# Shaping a minibinder against a Clostridiaceae CoA-binding protein

The target is a CoA-binding protein from Clostridiaceae, possibly a single domain of it.

Target sequence: MDDKWYEAEDLMEFKNWVVAGNVMEPYKYAFRIMNALFRNGYNVHGLHPLDIHEDVARNFSEIKDKVDVLNLCVNPERGIEIVKDARAHGVDKVLAQPGARSSEIEEYCRNNGMAYVEGCTLVELGKL

The starting binder has 65 residues and three helices: DEDARRRNAAFYRILHRIVIAEIARARDEGDERRRRLLEELLRILDSPVAPVAEVRRLTAELFPD

The predicted pose of the binder on its target:
């Protein structure tokens, strides 16, 4: 039984983020989060497995920079595969936005040494 | 300033693509104020320096939370 290692506020101390979601749509939640992270001094990459734009990573192997936190902004069916890819590349902290949360992802994180935190990045950035 | 552009390169490339599309949309909708702000942001993103403070200021206005 794993203890909770992080609150959502604690994750904001890490500077290198990946936002997984539809980041090329400026009115979508994932882009709004990327922009808010950028405005608050964070280093941010976008990730989506089916995205065709060269500037959006399709998986973690395409990201050559350090990554501290995966901010999950996709449905859980897509999210579980992204989380497994993150684990395979040494990313061990997940912040799951509303709509991205599932007991399957939580259990996977628990069993594989990853922190799973339910929160909202925009709310946490608003506290700064 | 080359370091600032390098540190933000991934986001700047995404933003650049979005801004180009948004200029076209703003023109089609007749939103002249938005179009002018988007064109200002595009010019800054295309500049050698792309000062982070100006990018943050314009993105906050153009793409609010």
């Amino acid at each position: 039984m794993d203890d909770k290692w992080y609150e959502a506020e604690d994750l904001m101390e890490f500077k290198n983020w990946v936002v997984a979601g539809n980041v090329m749509e400026p009115y979508k939640y994932a882009f709004r989060i990327m922009n808010a992270l950028f405005r608050n001094g964070y280093n941010v990459h976008g990730l989506h497995p089916l995205d065709i734009h060269e500037d959006v990573a399709r998986n973690f192997s395409e990201i050559k920079d350090k990554v501290d936190v995966l901010n999950l902004c996709v449905n859980p069916e897509r999210g579980i595969e992204i989380v497994k890819d993150a684990r395979a590349h040494g990313v061990d902290k997940v912040l799951a936005q509303p709509g991205a949360r599932s007991s399957e992802i939580e259990e996977y994180c628990r069993n594989n040494g990853m922190a799973y935190v339910e929160g909202c990045t925009l709310v946490e950035l608003g506290k700064l | 300033d080359e370091d600032a552009r390098r540190r933000n390169a991934a986001f700047y490339r995404i933003l650049h693509r979005i801004v180009i599309a948004e200029i076209a949309r703003a023109r089609d909708e007749g939103d002249e104020r938005r179009r002018r702000l988007l064109e200002e942001l595009l010019r800054i993103l295309d500049s050698p320096v792309a000062p982070v403070a100006e990018v943050r200021r314009l993105t906050a206005e153009l793409f609010p939370d």

The site centres on a target helix bearing Phe31, Met34, Asn35, Phe38 and Arg39. Beside it lie a strand with Asn43, Val44 and His45, a loop with Met24, Pro26 and Tyr27, and another with His53 and Asp55. The binder's first helix runs across this surface, while its third helix and tail meet the target helix.

All structures and effects here are computed, and none has been confirmed by experiment. Each step changes the incumbent, the best binder so far, which is initially the starting design.

## 1. Ala10Ile/Phe63Gln

The predicted consequence of Ala10Ile/Phe63Gln for complex formation is a large loss. In the first helix, Ile10 packs against target His45 just as alanine does. In the tail, Phe63 lies against target Pro26 and Phe31 and hydrogen-bonds through its backbone to Asn35, whereas glutamine only grazes the target. Uncovering that nonpolar patch is the likelier cost, though the changes are not separated.

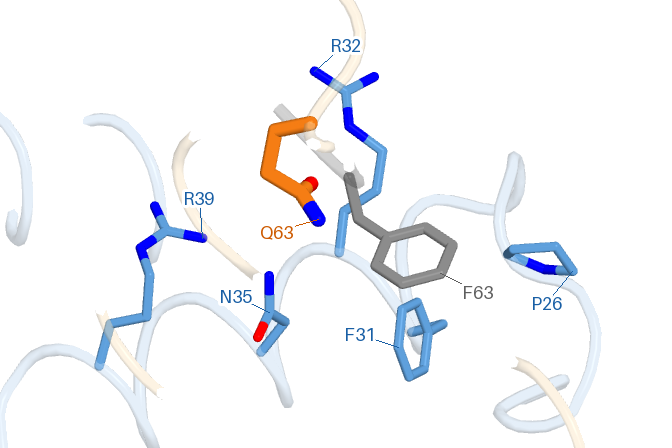
Phe63Gln near target Pro26, Phe31 and Asn35, with the old side chain gray, the new one orange and target residues blue. The close-ups each come from a single predicted structure, whose polar contacts are dashed; some don't hold up in repeat predictions, and the text doesn't count them.

## 2. Phe11Asn/Tyr12Phe

With Phe11Asn/Tyr12Phe, predicted affinity falls far below the incumbent's. Binder Phe11 sits among target Phe31, Met34, Asn35, Phe38 and Val44. The small, polar asparagine hydrogen-bonds to the Val44 backbone but reaches neither aromatic ring. Since binder Phe12 keeps tyrosine's contact with target Phe38, the underfilled space at position 11 is probably responsible.

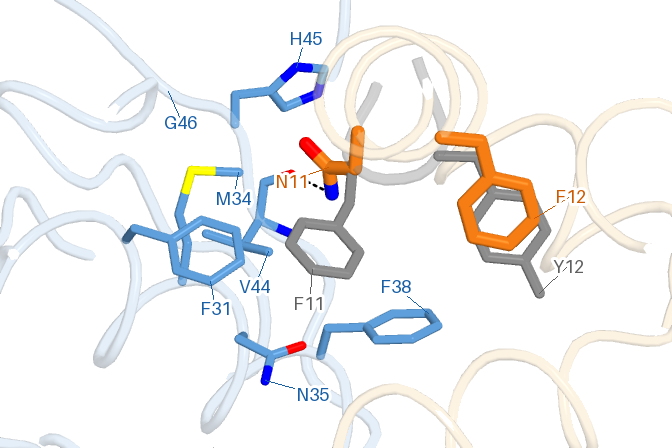
Phe11Asn/Tyr12Phe beside target Phe31, Met34, Phe38 and Val44.

## 3. Arg56Lys/Asp65Ser

Our model suggests that Arg56Lys/Asp65Ser enhances recognition of the target. In the third helix, Lys56 still packs against target Phe38 and Arg39, without arginine's hydrogen bond to the Phe38 backbone. At the tail's end, Ser65 gives up a salt bridge to target Arg39, keeps a backbone bond to Arg32 and meets Leu122. Binder Ile14 also reaches target Phe31. Better packing may outweigh the lost polar contacts, but neither change can take sole credit. This variant becomes the incumbent.

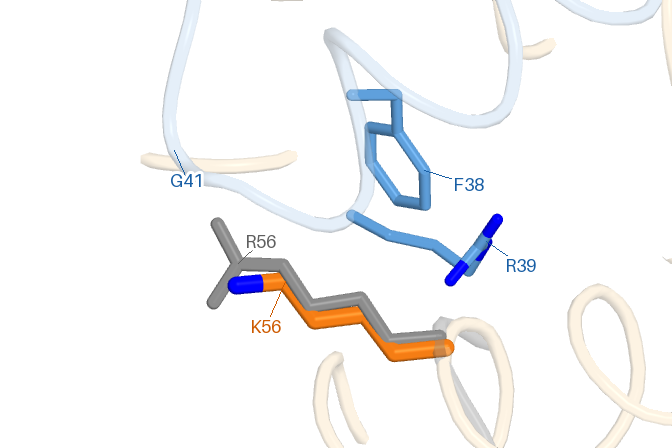
Arg56Lys beside target Phe38, Arg39 and Gly41.

## 4. Arg7Lys/Phe11Tyr/Ile14Phe

In the presence of Arg7Lys/Phe11Tyr/Ile14Phe, modelled binding appears diminished. Binder Lys7 loses arginine's contact with target Asn43. Tyr11 hydrogen-bonds to the target's Asn35 backbone but leaves Phe31, while Phe14 gains target Val23 and loses Asp55. Two enlarged side chains a helical turn apart may crowd this central patch.

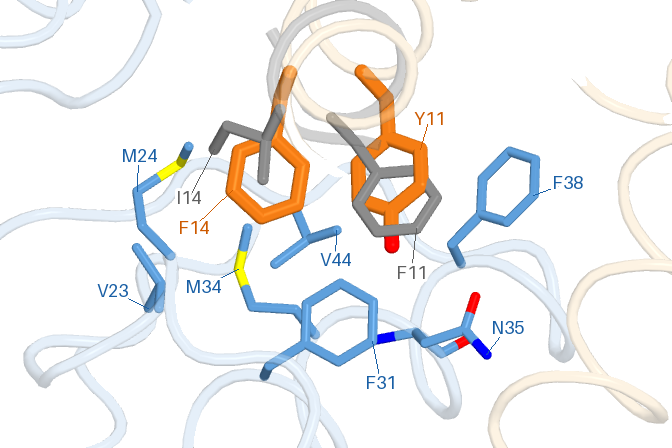
Ile14Phe and Phe11Tyr among target Val23, Met24, Phe31, Met34 and Phe38.

## 5. Lys56Arg/Ala60Gly

Set against the incumbent, Lys56Arg/Ala60Gly is indistinguishable in predicted binding. Binder Arg56 recovers its hydrogen bond to the target's Phe38 backbone, while Gly60 lacks the methyl group that rests on target Arg39. The effects may cancel, or both may be small. The incumbent stays, as it does after any tie.

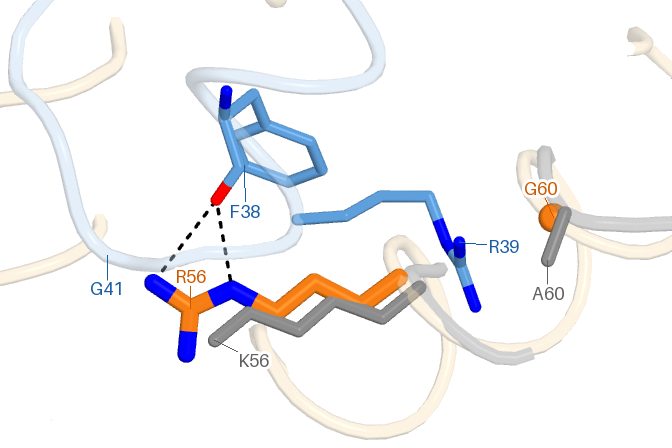
Lys56Arg/Ala60Gly near target Phe38, Arg39 and Gly41.

## 6. Ile18Lys/Glu22Trp/Ala60Glu

The Ile18Lys/Glu22Trp/Ala60Glu variant is expected to bind far more weakly than the incumbent. The model cannot place it reliably, so only the old contacts guide us. Binder Ile18 covers target Met24, Pro26 and Phe31, Glu22 hydrogen-bonds to target Tyr27, and Ala60 touches target Arg39. A charge on the nonpolar patch is a plausible problem, as is bulky tryptophan beside it.

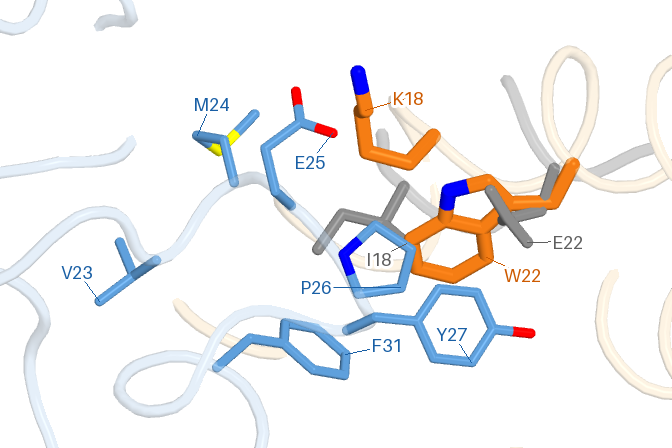
Ile18Lys/Glu22Trp near target Met24, Pro26, Tyr27 and Phe31.

## 7. Ile18Met/Lys56Arg

For Ile18Met/Lys56Arg, the computed effect on complex formation is a large loss. Binder Met18 keeps isoleucine's partners and adds target Glu25, yet nearby binder Ile14 slips off target Phe31 and Met34. Arg56 again bonds to the target's Phe38 backbone, and its tolerance in step 5 makes methionine the suspect. This spot may need isoleucine's compact, branched shape as well as its hydrophobicity.

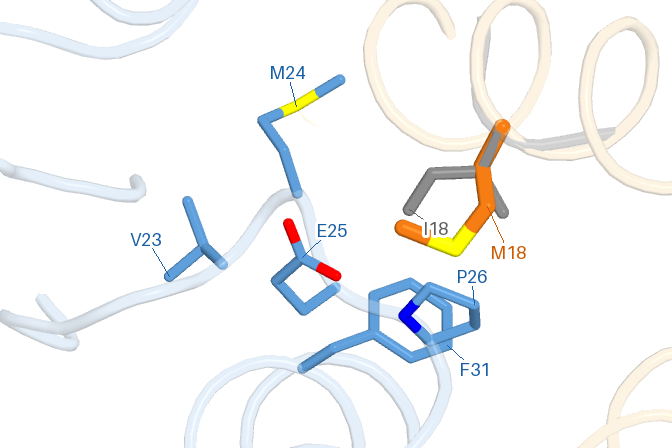
Ile18Met beside target Met24, Glu25, Pro26 and Phe31.

## 8. Val55Glu/Phe63Tyr

Val55Glu/Phe63Tyr sharply decreases predicted affinity relative to the incumbent. Binder Val55, in the third helix, packs against target Phe38, which the charged glutamate hardly reaches. Tyr63 stays on target Pro26 and Phe31 but loses the backbone bond to Asn35. Both changes bring polar groups to nonpolar contacts, and either could be costly.

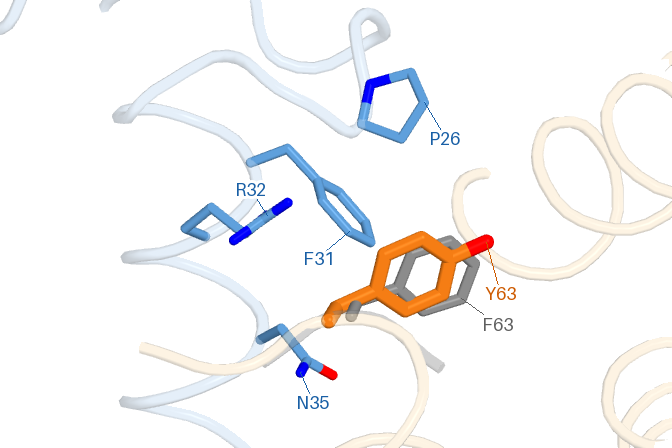
Phe63Tyr beside target Pro26, Phe31, Arg32 and Asn35.

## 9. Phe11Asn/Arg34Glu

The model suggests that Phe11Asn/Arg34Glu severely hinders recognition. Binder Asn11 again bonds to the target's Val44 backbone while abandoning Phe31 and Phe38. In the second helix, Glu34 loses arginine's hydrogen bond to target Tyr27. That may contribute, but the echo of step 2 suggests that a hydrogen bond cannot replace the ring at position 11.

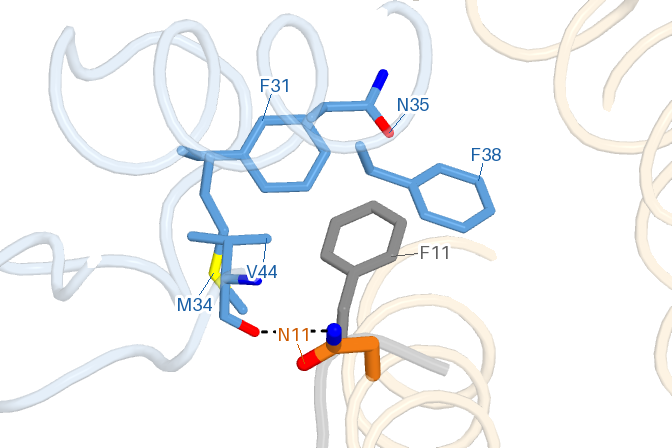
Phe11Asn among target Phe31, Met34, Asn35, Phe38 and Val44.

## 10. Arg7Lys/Ala10Glu

With Arg7Lys/Ala10Glu present, predicted binding appears unaffected. Binder Lys7 packs against target Asn43 as arginine does. Ala10 only brushes the target in the incumbent, whereas Glu10 packs on target His45 and Gly46 and hydrogen-bonds to the Gly46 and Ala57 backbones. These bonds may merely repay the cost of taking a carboxylate out of water.

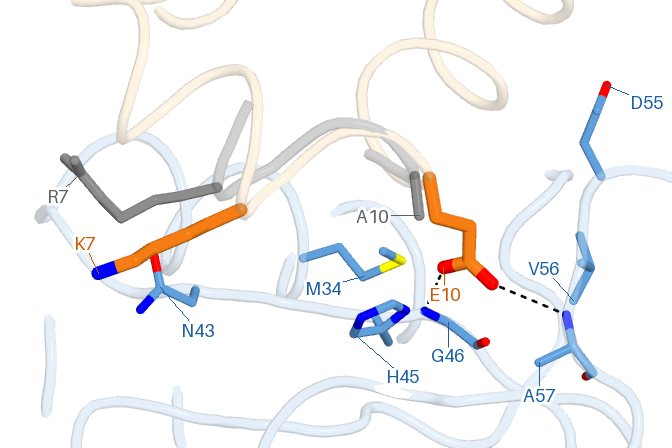
Ala10Glu and Arg7Lys near target Asn43, His45, Gly46 and Ala57.

## 11. Ala10Val/Tyr12Val/Phe63His

Compared with the incumbent, Ala10Val/Tyr12Val/Phe63His is far inferior in modelled binding. Binder Val10 packs against target His45, and Val12 retains contact with target Phe38. His63 touches target Phe31 and Arg32, but trades packing on Pro26 for a bond to its backbone and loses the link to Asn35. As in steps 1 and 8, a more polar residue at position 63 may be a poor substitute.

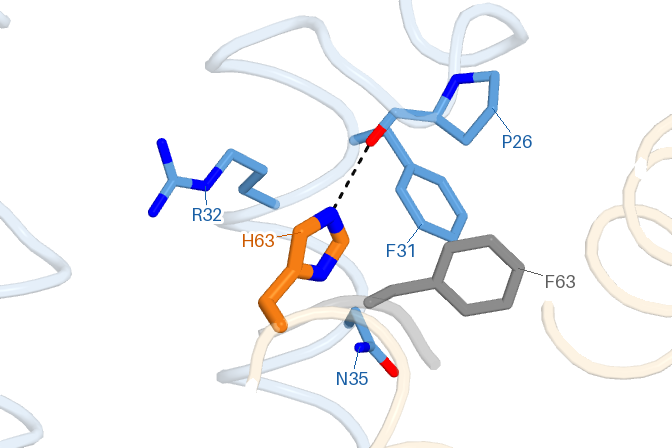
Phe63His beside target Pro26, Phe31, Arg32 and Asn35.

## 12. Arg7Asp/Arg17Glu/Arg25Gln

Arg7Asp/Arg17Glu/Arg25Gln will presumably bind on par with the incumbent. Along the first helix, Asp7 largely withdraws from target Asn43 and Gln25 leaves target Tyr27. Glu17 still packs against target Met24 and His53 but forfeits the salt bridge to Asp55. These arginines seem dispensable, perhaps because water competes well for interactions at the rim.

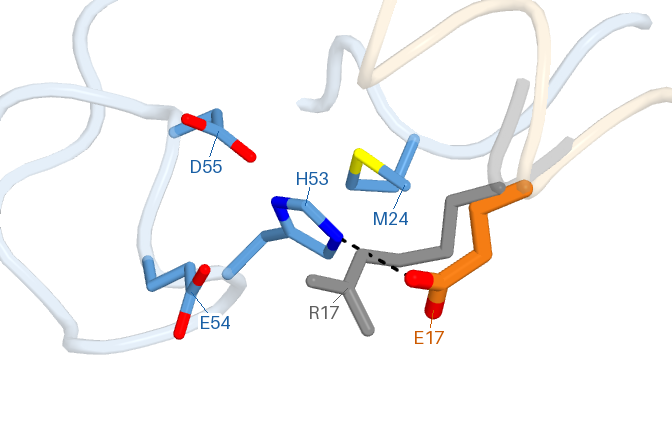
Arg17Glu near target Met24, His53 and Asp55.

## 13. Lys56Ile/Thr59Leu

Lys56Ile/Thr59Leu makes no appreciable difference to predicted complex formation. Binder Ile56 keeps target Arg39 but loses Phe38. Leu59 replaces threonine's hydrogen bonds to target Asn35 with packing against Asn35, Phe38 and Arg39. Nonpolar contact may be compensating for the lost bonds.

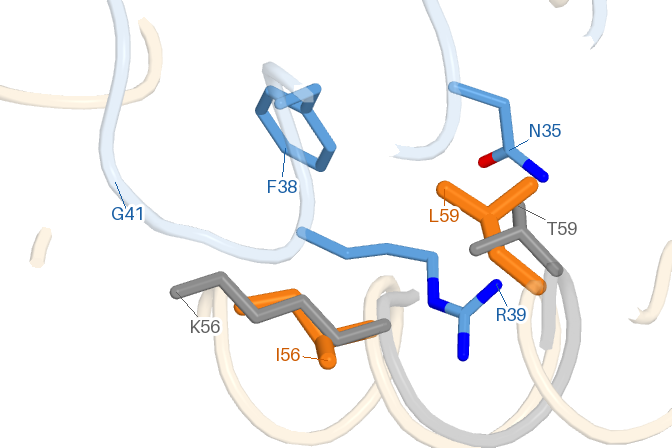
Thr59Leu and Lys56Ile beside target Asn35, Phe38 and Arg39.

## 14. Glu2Ala/Arg7Lys/Ala10Ser

For Glu2Ala/Arg7Lys/Ala10Ser, computed affinity roughly matches the incumbent's. Binder position 2 has no lasting target contact in either form, and Lys7 stays on target Asn43. Ser10 packs against target His45 and bonds to the Gly46 backbone. As in step 10, extra hydrogen bonding at this edge brings no evident benefit.

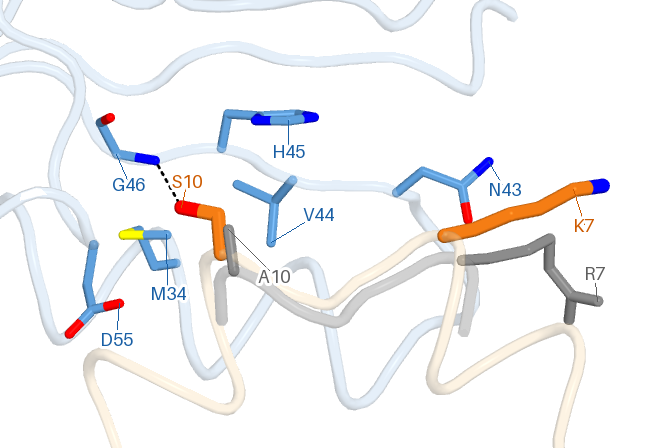
Ala10Ser and Arg7Lys near target Asn43, His45 and Gly46.

## 15. Tyr12Ala/Ile14Phe

Our model suggests that Tyr12Ala/Ile14Phe hinders recognition. Binder Ala12 is too short to reach target Phe38, and binder Asn8 loses that contact too, along with its bonds to the target's Tyr42 and Val44 backbones. Phe14 again gains target Val23 at the expense of Asp55. Its appearance in step 4 as well hints that it is too bulky, although removing tyrosine could also explain this result.

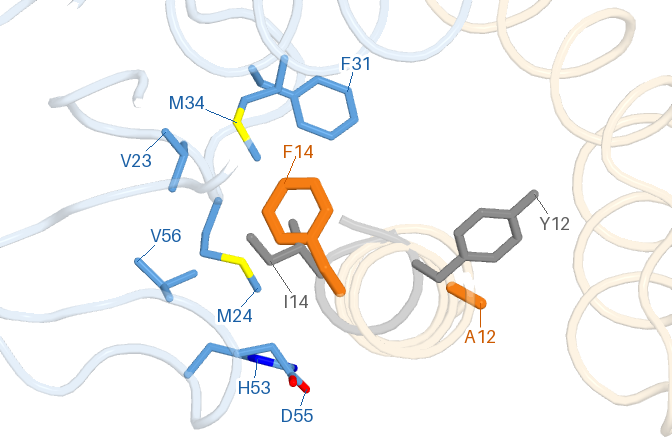
Ile14Phe and Tyr12Ala, with target Val23, Met24, Phe31, Met34 and Asp55.

## 16. Arg13Trp/Phe63Leu

In the presence of Arg13Trp/Phe63Leu, predicted binding appears greatly diminished. No dependable arrangement of the complex emerges, so the new contacts are unknown. Tryptophan cannot maintain binder Arg13's salt bridge to target Asp55. Leucine is nonpolar but lacks the flat ring that binder Phe63 lays on target Pro26 and Phe31, so shape may matter there alongside polarity.

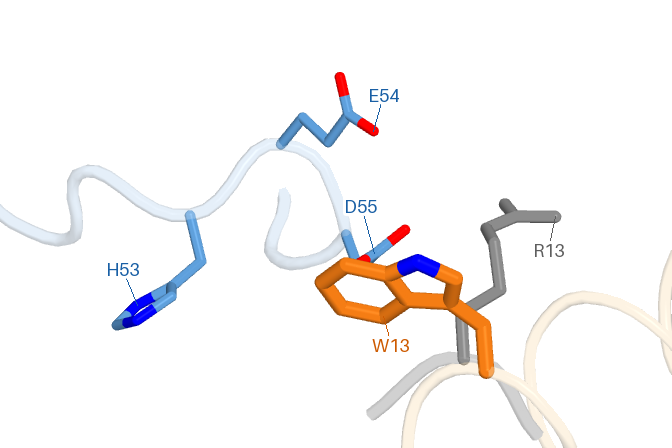
Arg13Trp near target His53, Glu54 and Asp55, with the variant laid onto the incumbent's pose.

## 17. Ala4Val/Arg7Lys/Thr59Ser

Set against the incumbent, Ala4Val/Arg7Lys/Thr59Ser is superior in predicted binding. Binder Val4 just brushes target Phe38, Lys7 stays on target Asn43, and Ser59 preserves threonine's hydrogen bonds to target Asn35. Binder Asn8 now bonds to target Asn43 instead of the Tyr42 backbone, Ser65 bonds to target Arg39, and Arg17 loses its salt bridge. These modest shifts do not clearly explain the gain, and no change is isolated. All three are carried forward.

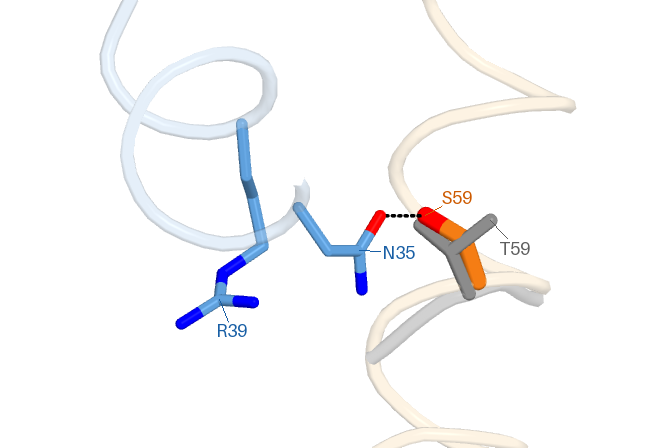
Thr59Ser beside target Asn35 and Arg39.

## What this target wants from a binder

The best design comes from step 17 and carries Ala4Val/Arg7Lys/Arg56Lys/Thr59Ser/Asp65Ser. It has a confidently modelled interface and is predicted to bind far better than the starting design.

Final sequence: DEDVRRKNAAFYRILHRIVIAEIARARDEGDERRRRLLEELLRILDSPVAPVAEVKRLSAELFPS

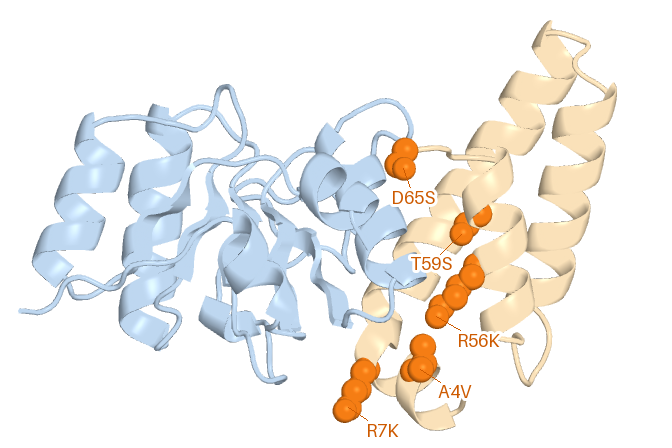
The final complex, with the target pale blue, the binder pale orange and side chains that differ from the start as orange spheres.

The predictions favor a closely fitted nonpolar core. On the binder, this means phenylalanine at 11, between target Phe31 and Phe38; isoleucine at 14 and 18, against target Met24 and its neighbours; and phenylalanine at 63, over target Pro26 and Phe31. Every variant altering one of these fares worse, though always with other changes present. Binder Tyr12 and Val55 on target Phe38, Arg13 on target Asp55, and Glu22 and Arg34 on target Tyr27 look worth keeping, on thinner evidence.

Around that core, the predictions favor modest refinements, with binder Val4, Lys7 and Lys56 accompanied by small polar serines at 59 and 65, facing target Asn35 and Arg39. Binder positions 2, 7, 10, 17 and 25 tolerate some substitution. What they disfavor is adding polarity or charge to the core, reshaping its side chains, or giving up aromatic packing for a hydrogen bond.